A protein surface that mixes aromatic and aliphatic side chains with charges of both signs poses a double problem. A binder must bury the nonpolar parts while compensating the polar groups it strips of water. Here a nanobody (VHH) faced such a site, spread over loops, strands and a helix of a nuclear transport factor 2 family protein from Acetobacteraceae. All structures and binding effects described were computed; none was measured.

Target sequence: MDFAARKQLDPARRLQMLEDAEEIRWMKAYYAQVCDDKFTKDHVARPQEEIDAAVRPMVERVFAEDAVWGGSPNGEPPIQGREAIFQRLRISTWTFAMHYYVNPVIEVDGDRAHARWMLWEPCTAVDTNTAMWMSAVSEDDYIRTPAGWRLKNYVVHYKFLTPFDRPWTHR

Starting nanobody: EVQLVESGGGLVQTGDSLRLSCAASGSTSGINSMAWFRQAPGKQRELVARVIMGEFPDYADFAKVRFTISRDTAKQTVYLQMSSLRPEDTAVYYCAVVSYSQVYWGQGTQVTVSS

Numbering runs sequentially along each chain, without an antibody numbering scheme. Residues belong to the binder unless marked as the target's. Each variant was made from the parent sequence, the best design at that point.

## Variant 1: CDR1 and CDR2

Swapping in p.Ser33Arg, p.Ile52Ser, p.Met53Ile and p.Phe56Tyr was predicted to leave an about equally good binder. The pose shifted. Arg33 formed a salt bridge with target Asp127 and a hydrogen bond to target Thr93, but the small, polar Ser52 gave up isoleucine's contacts with target Met132 and Leu161. Ile53 and Tyr56 also left target Leu161, moving toward target Arg88 and Pro73 respectively. Polar gains may have offset nonpolar losses, and the starting sequence remained the parent.

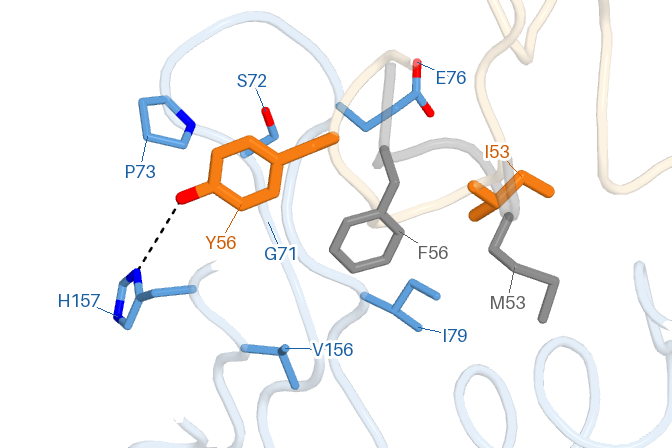
Mutations p.Met53Ile and p.Phe56Tyr near target Ser72, Pro73 and Ile79, with the old binder laid onto the new pose (old side chains gray, new ones orange, target residues blue). In every panel, a dashed line is a polar contact in that particular model; the description keeps to bonds found in a majority of the models.

## Variant 2: position 100

Against the parent sequence, p.Tyr100Gly was predicted to give a better binder. In CDR3, the tyrosine had rested against target Arg88 and Ile91, whereas glycine only grazed target Ser92, Thr93 and Val126. Elsewhere, Glu55 gained a hydrogen bond to target Ser72 and Leu47 reached target Thr128, while Gln76 lost its bond to target Glu76. Removing the ring may have relieved crowding or freed the backbone. This variant became the parent sequence.

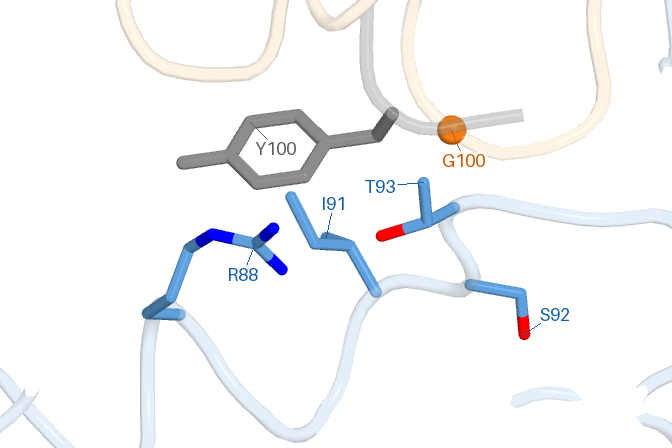
Mutation p.Tyr100Gly beside target Arg88, Ile91, Ser92 and Thr93.

## Variant 3: all three loops

For p.Gly30Lys, p.Arg50Asn, p.Ile52Val and p.Gln102Met, the prediction was greatly reduced binding. No reliable complex emerged. In the parent, Arg50 of CDR2 formed a salt bridge with target Asp127 and a hydrogen bond to target Thr128, and Ile52 lay against target Trp94, Met132 and Leu161. Asparagine lacks the charge and valine is shorter, so either could have mattered; positions 30 and 102 had made only glancing contact. The set was dropped.

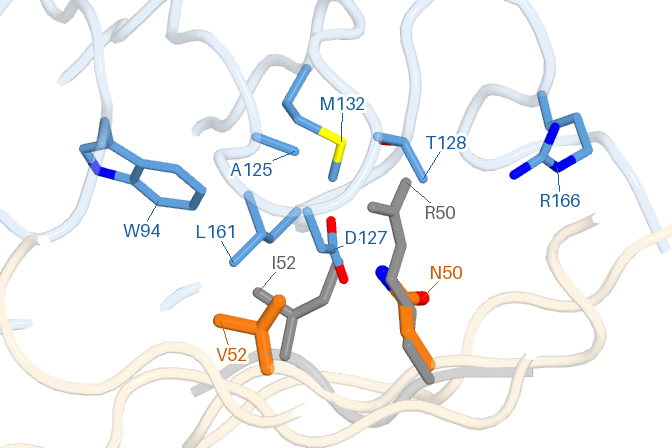
Mutations p.Arg50Asn and p.Ile52Val, laid onto the parent's pose, near target Asp127, Thr128, Met132 and Leu161.

## Variant 4: three CDR2 positions

Modelling placed p.Arg50Ser, p.Ile52Val and p.Glu55Asp far below the parent sequence, which was kept. Again the binder found no dependable placement. Serine could not replace the ion pair with target Asp127, valine offered less nonpolar surface, and aspartate shortened the side chain that had reached target Ser72. These effects could not be separated.

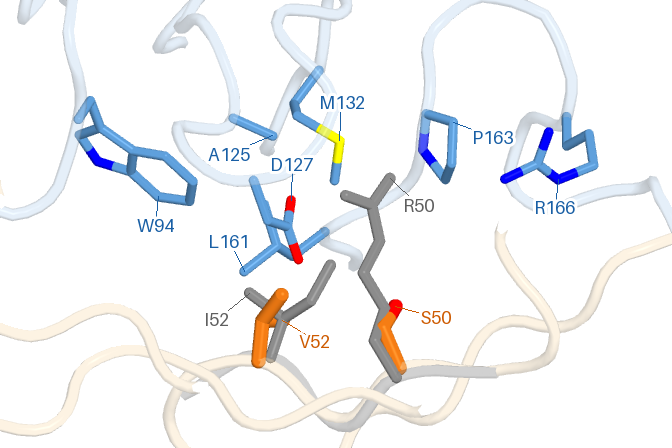
Mutations p.Arg50Ser and p.Ile52Val, laid onto the parent's pose, near target Trp94, Asp127 and Met132.

## Variant 5: position 50

With p.Arg50Lys alone, the nanobody was expected to bind much less tightly. Although the charge was preserved, no credible pose remained. Arginine's flat guanidinium group reaches farther than lysine's amine and can donate hydrogen bonds over a wider span. That geometry probably let it engage target Asp127 and Thr128 together, despite the like charge of target Arg166 nearby. Arg50 stayed.

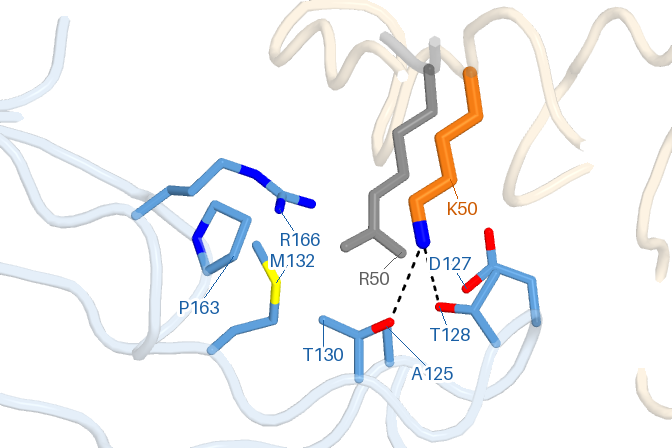
Mutation p.Arg50Lys among target Asp127, Thr128 and Arg166.

## Variant 6: positions 35, 55, 56 and 59

Introducing p.Ala35Ser, p.Glu55Arg, p.Phe56Tyr and p.Tyr59Ser gave a far weaker predicted binder. In a shifted pose, Ser35 gained a hydrogen bond to target Asp127, but Arg55 lost glutamate's bond to target Ser72 and brought positive charge near target Arg88. Tyr56 and Ile52 both left target Leu161, and position 59 lost its backbone hydrogen bond to target Arg166. Repulsion and poorer nonpolar burial plausibly outweighed the new bonds. The parent was retained.

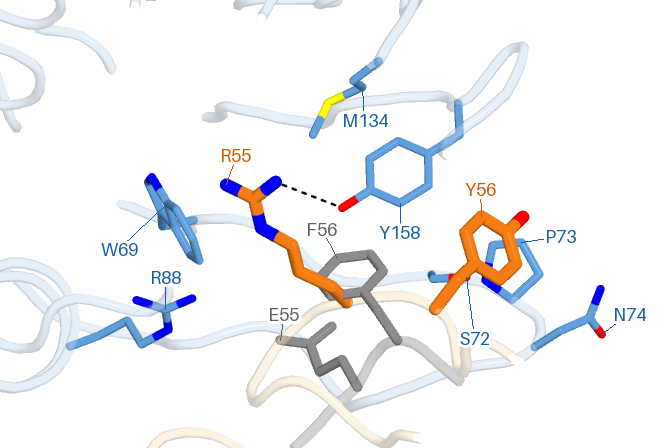
Mutations p.Glu55Arg and p.Phe56Tyr near target Ser72, Arg88 and Tyr158, with the old binder laid onto the new pose.

## Variant 7: positions 30, 52, 53 and 101

Relative to the parent sequence, p.Gly30Arg, p.Ile52Met, p.Met53Leu and p.Ser101Leu were predicted to improve binding. Arg30 lay along target Arg88 and Ile91, despite the like charge. Met52 kept target Met132 and Leu161 but not Trp94, and Leu53 added target Tyr158 to its contact with Leu161. Leu101 traded serine's hydrogen bonds to the backbone of target Ser92 and Trp94 for packing against target Ser92 and Thr95. Broader burial may explain the gain, though no single mutation could be credited. All four were carried forward.

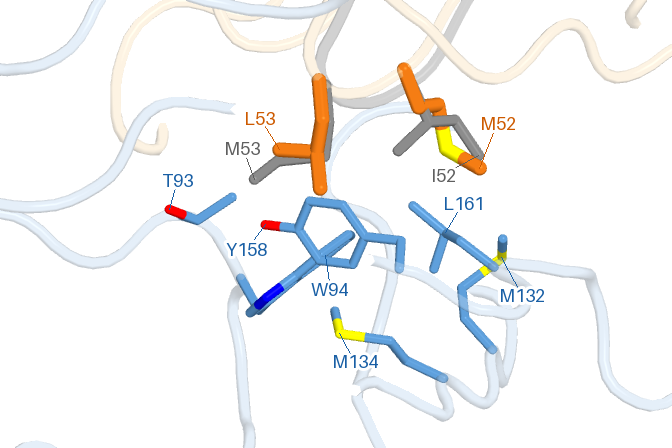
Mutations p.Met53Leu and p.Ile52Met near target Trp94, Met132, Tyr158 and Leu161.

## Variant 8: positions 30, 53, 55 and 101

For p.Arg30Tyr, p.Leu53Asn, p.Glu55Asp and p.Leu101Ser, the calculation indicated reduced binding. Tyr30 still touched target Arg88 and Ile91. Asn53 hydrogen-bonded to target Tyr158, Asp55 switched from target Ser72 to Asn74, and Ser101 regained a backbone bond to target Ser92. However, both leucines' packing was gone. Interfacial hydrogen bonds largely replace bonds to water, so they may not have repaid that loss. The parent stood.

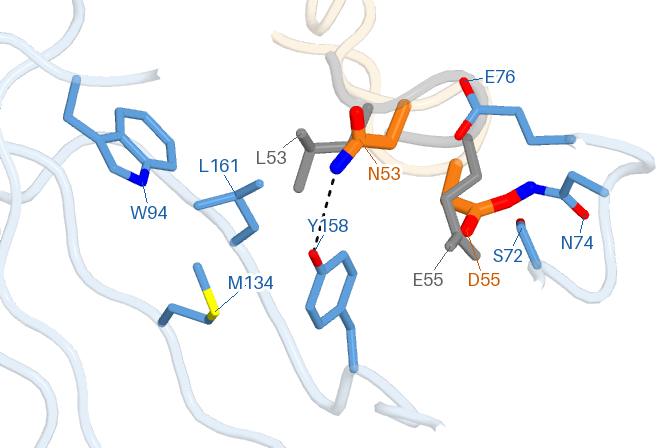
Mutations p.Leu53Asn and p.Glu55Asp near target Ser72, Asn74, Tyr158 and Leu161.

## Variant 9: positions 30, 56 and 99

The combination of p.Arg30Ser, p.Phe56Met and p.Ser99Arg was computed to fall far below the parent sequence. Its placement was too uncertain to interpret. Serine removed the long side chain beside target Arg88 and Ile91, and methionine replaced a ring lying on target Tyr158, Phe160 and Leu161. Ser99 had had no stable partner. The cause was unresolved, and the variant was set aside.

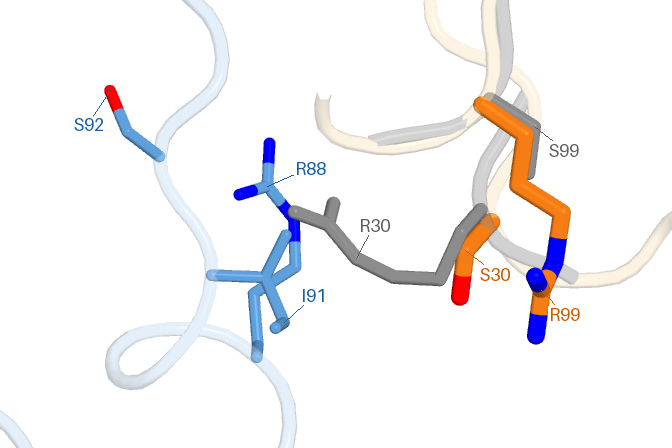
Mutations p.Arg30Ser and p.Ser99Arg, laid onto the parent's pose, near target Arg88, Ile91 and Ser92.

## Variant 10: positions 56, 57 and 99

Carrying p.Phe56Met, p.Pro57Ala and p.Ser99Arg, the nanobody was expected to bind more tightly. Flexible Met56 kept the ring's partners, target Tyr158, Phe160 and Leu161, while positions 57 and 99 still made no lasting contact. Elsewhere, Arg50 reached target Met132, Glu55 met target Tyr158, and framework Arg71 formed a salt bridge with target Glu76. Two mutations were shared with variant 9, so keeping Arg30, removing the rigid proline, or both, apparently made the difference. This became the parent sequence.

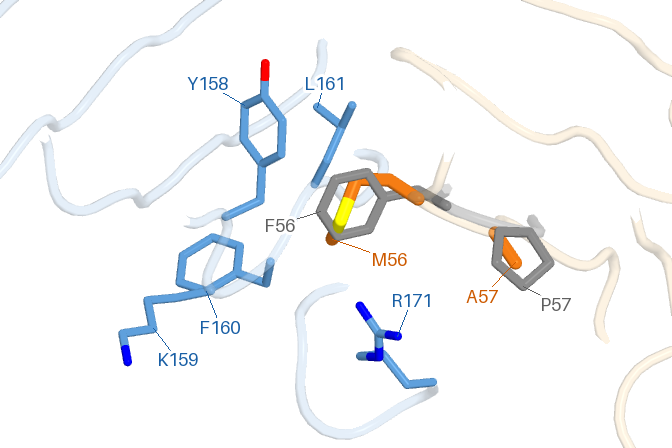
Mutations p.Phe56Met and p.Pro57Ala beside target Tyr158, Phe160 and Leu161.

## Variant 11: positions 30, 33, 50 and 53

Substituting p.Arg30Phe, p.Ser33Leu, p.Arg50Glu and p.Leu53Phe produced a much weaker predicted binder. No trustworthy complex was obtained. Glu50 would have presented negative charge to target Asp127, a likely liability given variant 5. Leu33 added bulk near that same aspartate, and Phe53 may have crowded the space leucine filled among target Trp94, Tyr158 and Leu161. None was kept.

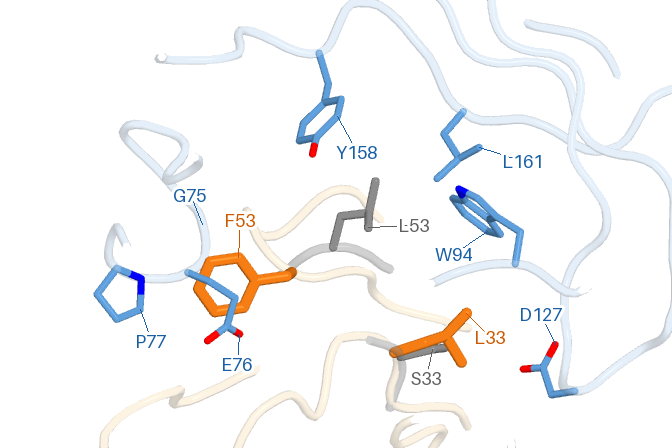
Mutations p.Leu53Phe and p.Ser33Leu, laid onto the parent's pose, near target Trp94, Asp127 and Tyr158.

## Variant 12: position 59

Compared with the parent sequence, p.Tyr59Arg was predicted to bind far more poorly. The pose became indeterminate. Tyr59 had bonded to target Arg166 through its backbone, which arginine also has, so the contacts did not explain the result. The ring may have supported the end of CDR2. Tyrosine was retained.

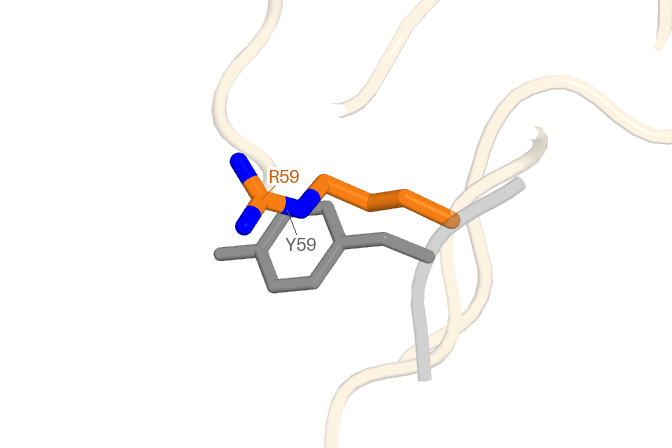
Mutation p.Tyr59Arg, with no target residue close enough to be drawn.

## Variant 13: position 100

For p.Gly100Val, the forecast was a large loss of binding. Glycine had skimmed target Ile91, Ser92, Thr93 and Val126. Valine settled against target Ile91 alone, and Met52 lost target Met132. Together with variant 2, this suggested that the loop benefited from glycine's small size or backbone freedom more than from side-chain contact. Gly100 stayed.

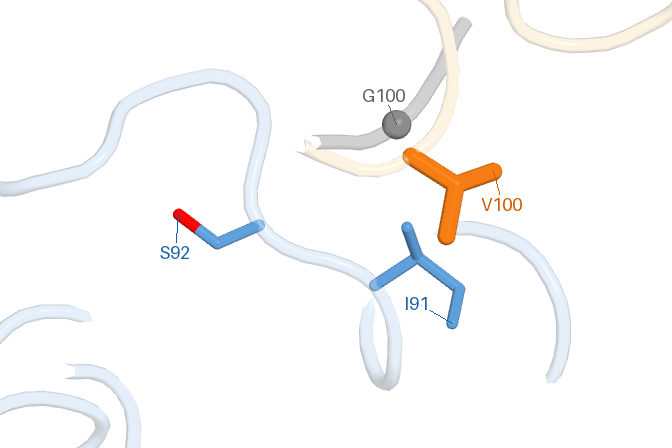
Mutation p.Gly100Val beside target Ile91 and Ser92.

## Variant 14: positions 30, 56, 58 and 100

Modelling put p.Arg30Tyr, p.Met56Phe, p.Asp58Tyr and p.Gly100Tyr far beneath the parent sequence. No convincing arrangement was found. Tyr58 removed the carboxylate that had paired with target Arg166 beside Pro163, and Tyr100 reversed an earlier gain. Tyr30 and Phe56 had each been compatible with a defined pose before, making them less obvious suspects. The parent was unchanged.

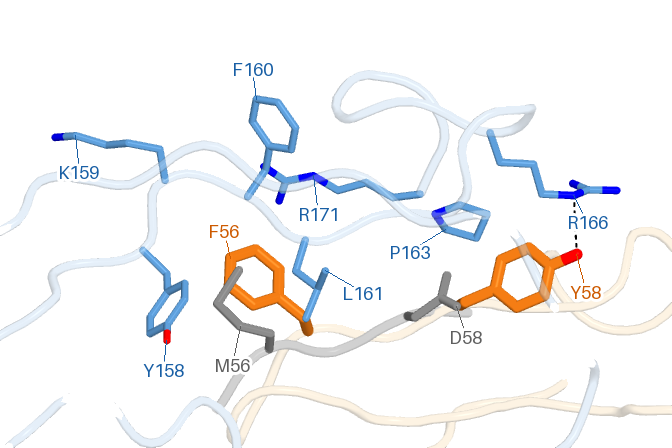
Mutations p.Met56Phe and p.Asp58Tyr near target Phe160, Leu161, Pro163 and Arg166.

## Variant 15: CDR2 and CDR3

With p.Leu53Lys, p.Asp58Leu, p.Tyr59Arg and p.Val103Ile, binding was expected to be much looser. The complex could not be placed reliably. Lys53 would have put charge among target Trp94, Tyr158 and Leu161, Leu58 could not pair with target Arg166, and Ile103 enlarged a residue touching target Val126 and Asp127. Since p.Tyr59Arg had been damaging alone, the others could not be judged. The variant was discarded.

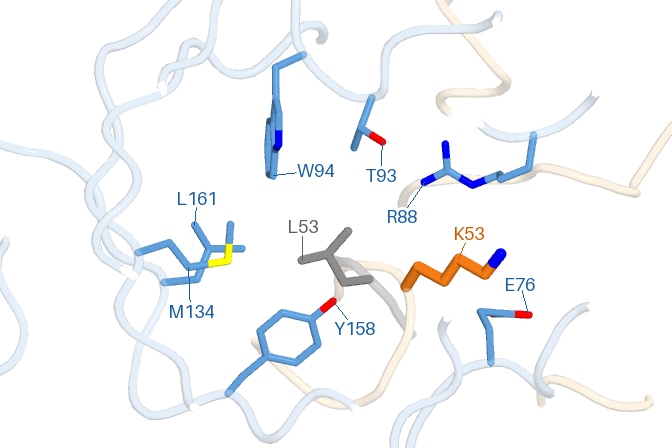
Mutation p.Leu53Lys, laid onto the parent's pose, near target Trp94, Tyr158 and Leu161.

## The resulting design

Variant 10 was the best overall, with a confidently modelled interface and far better predicted binding than the start. It carried p.Gly30Arg, p.Ile52Met, p.Met53Leu, p.Phe56Met, p.Pro57Ala, p.Ser99Arg, p.Tyr100Gly and p.Ser101Leu.

Final sequence: EVQLVESGGGLVQTGDSLRLSCAASGSTSRINSMAWFRQAPGKQRELVARVMLGEMADYADFAKVRFTISRDTAKQTVYLQMSSLRPEDTAVYYCAVVRGLQVYWGQGTQVTVSS

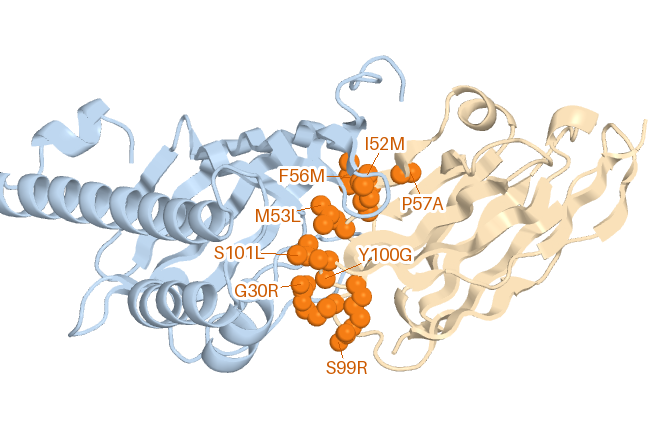
The final complex, with the target pale blue, the binder pale orange, and side chains that differ from the start as orange spheres.

## What the site asks of a binder

Single mutations gave the clearest guidance. The predictions favored arginine at 50, facing target Asp127 and Thr128, where even lysine fell far short. They also favored glycine at 100 over tyrosine or valine, and tyrosine at 59 over arginine.

The remaining preferences came from combined mutations and were less certain. The models favored nonpolar side chains at 52, 53 and 56 (methionine, leucine and methionine) covering the patch around target Leu161 and Tyr158. Around it they favored Asp58 opposite target Arg166, Glu55 reaching target Ser72, Arg30 along target Ile91, and Leu101 against target Thr95. Val98 and Val103 covered target Val126, although neither was tested alone.

The predictions argued against disturbing the salt bridges at 50 and 58, placing positive charge at 55, adding bulk at 100, and exchanging nonpolar burial for extra hydrogen bonds.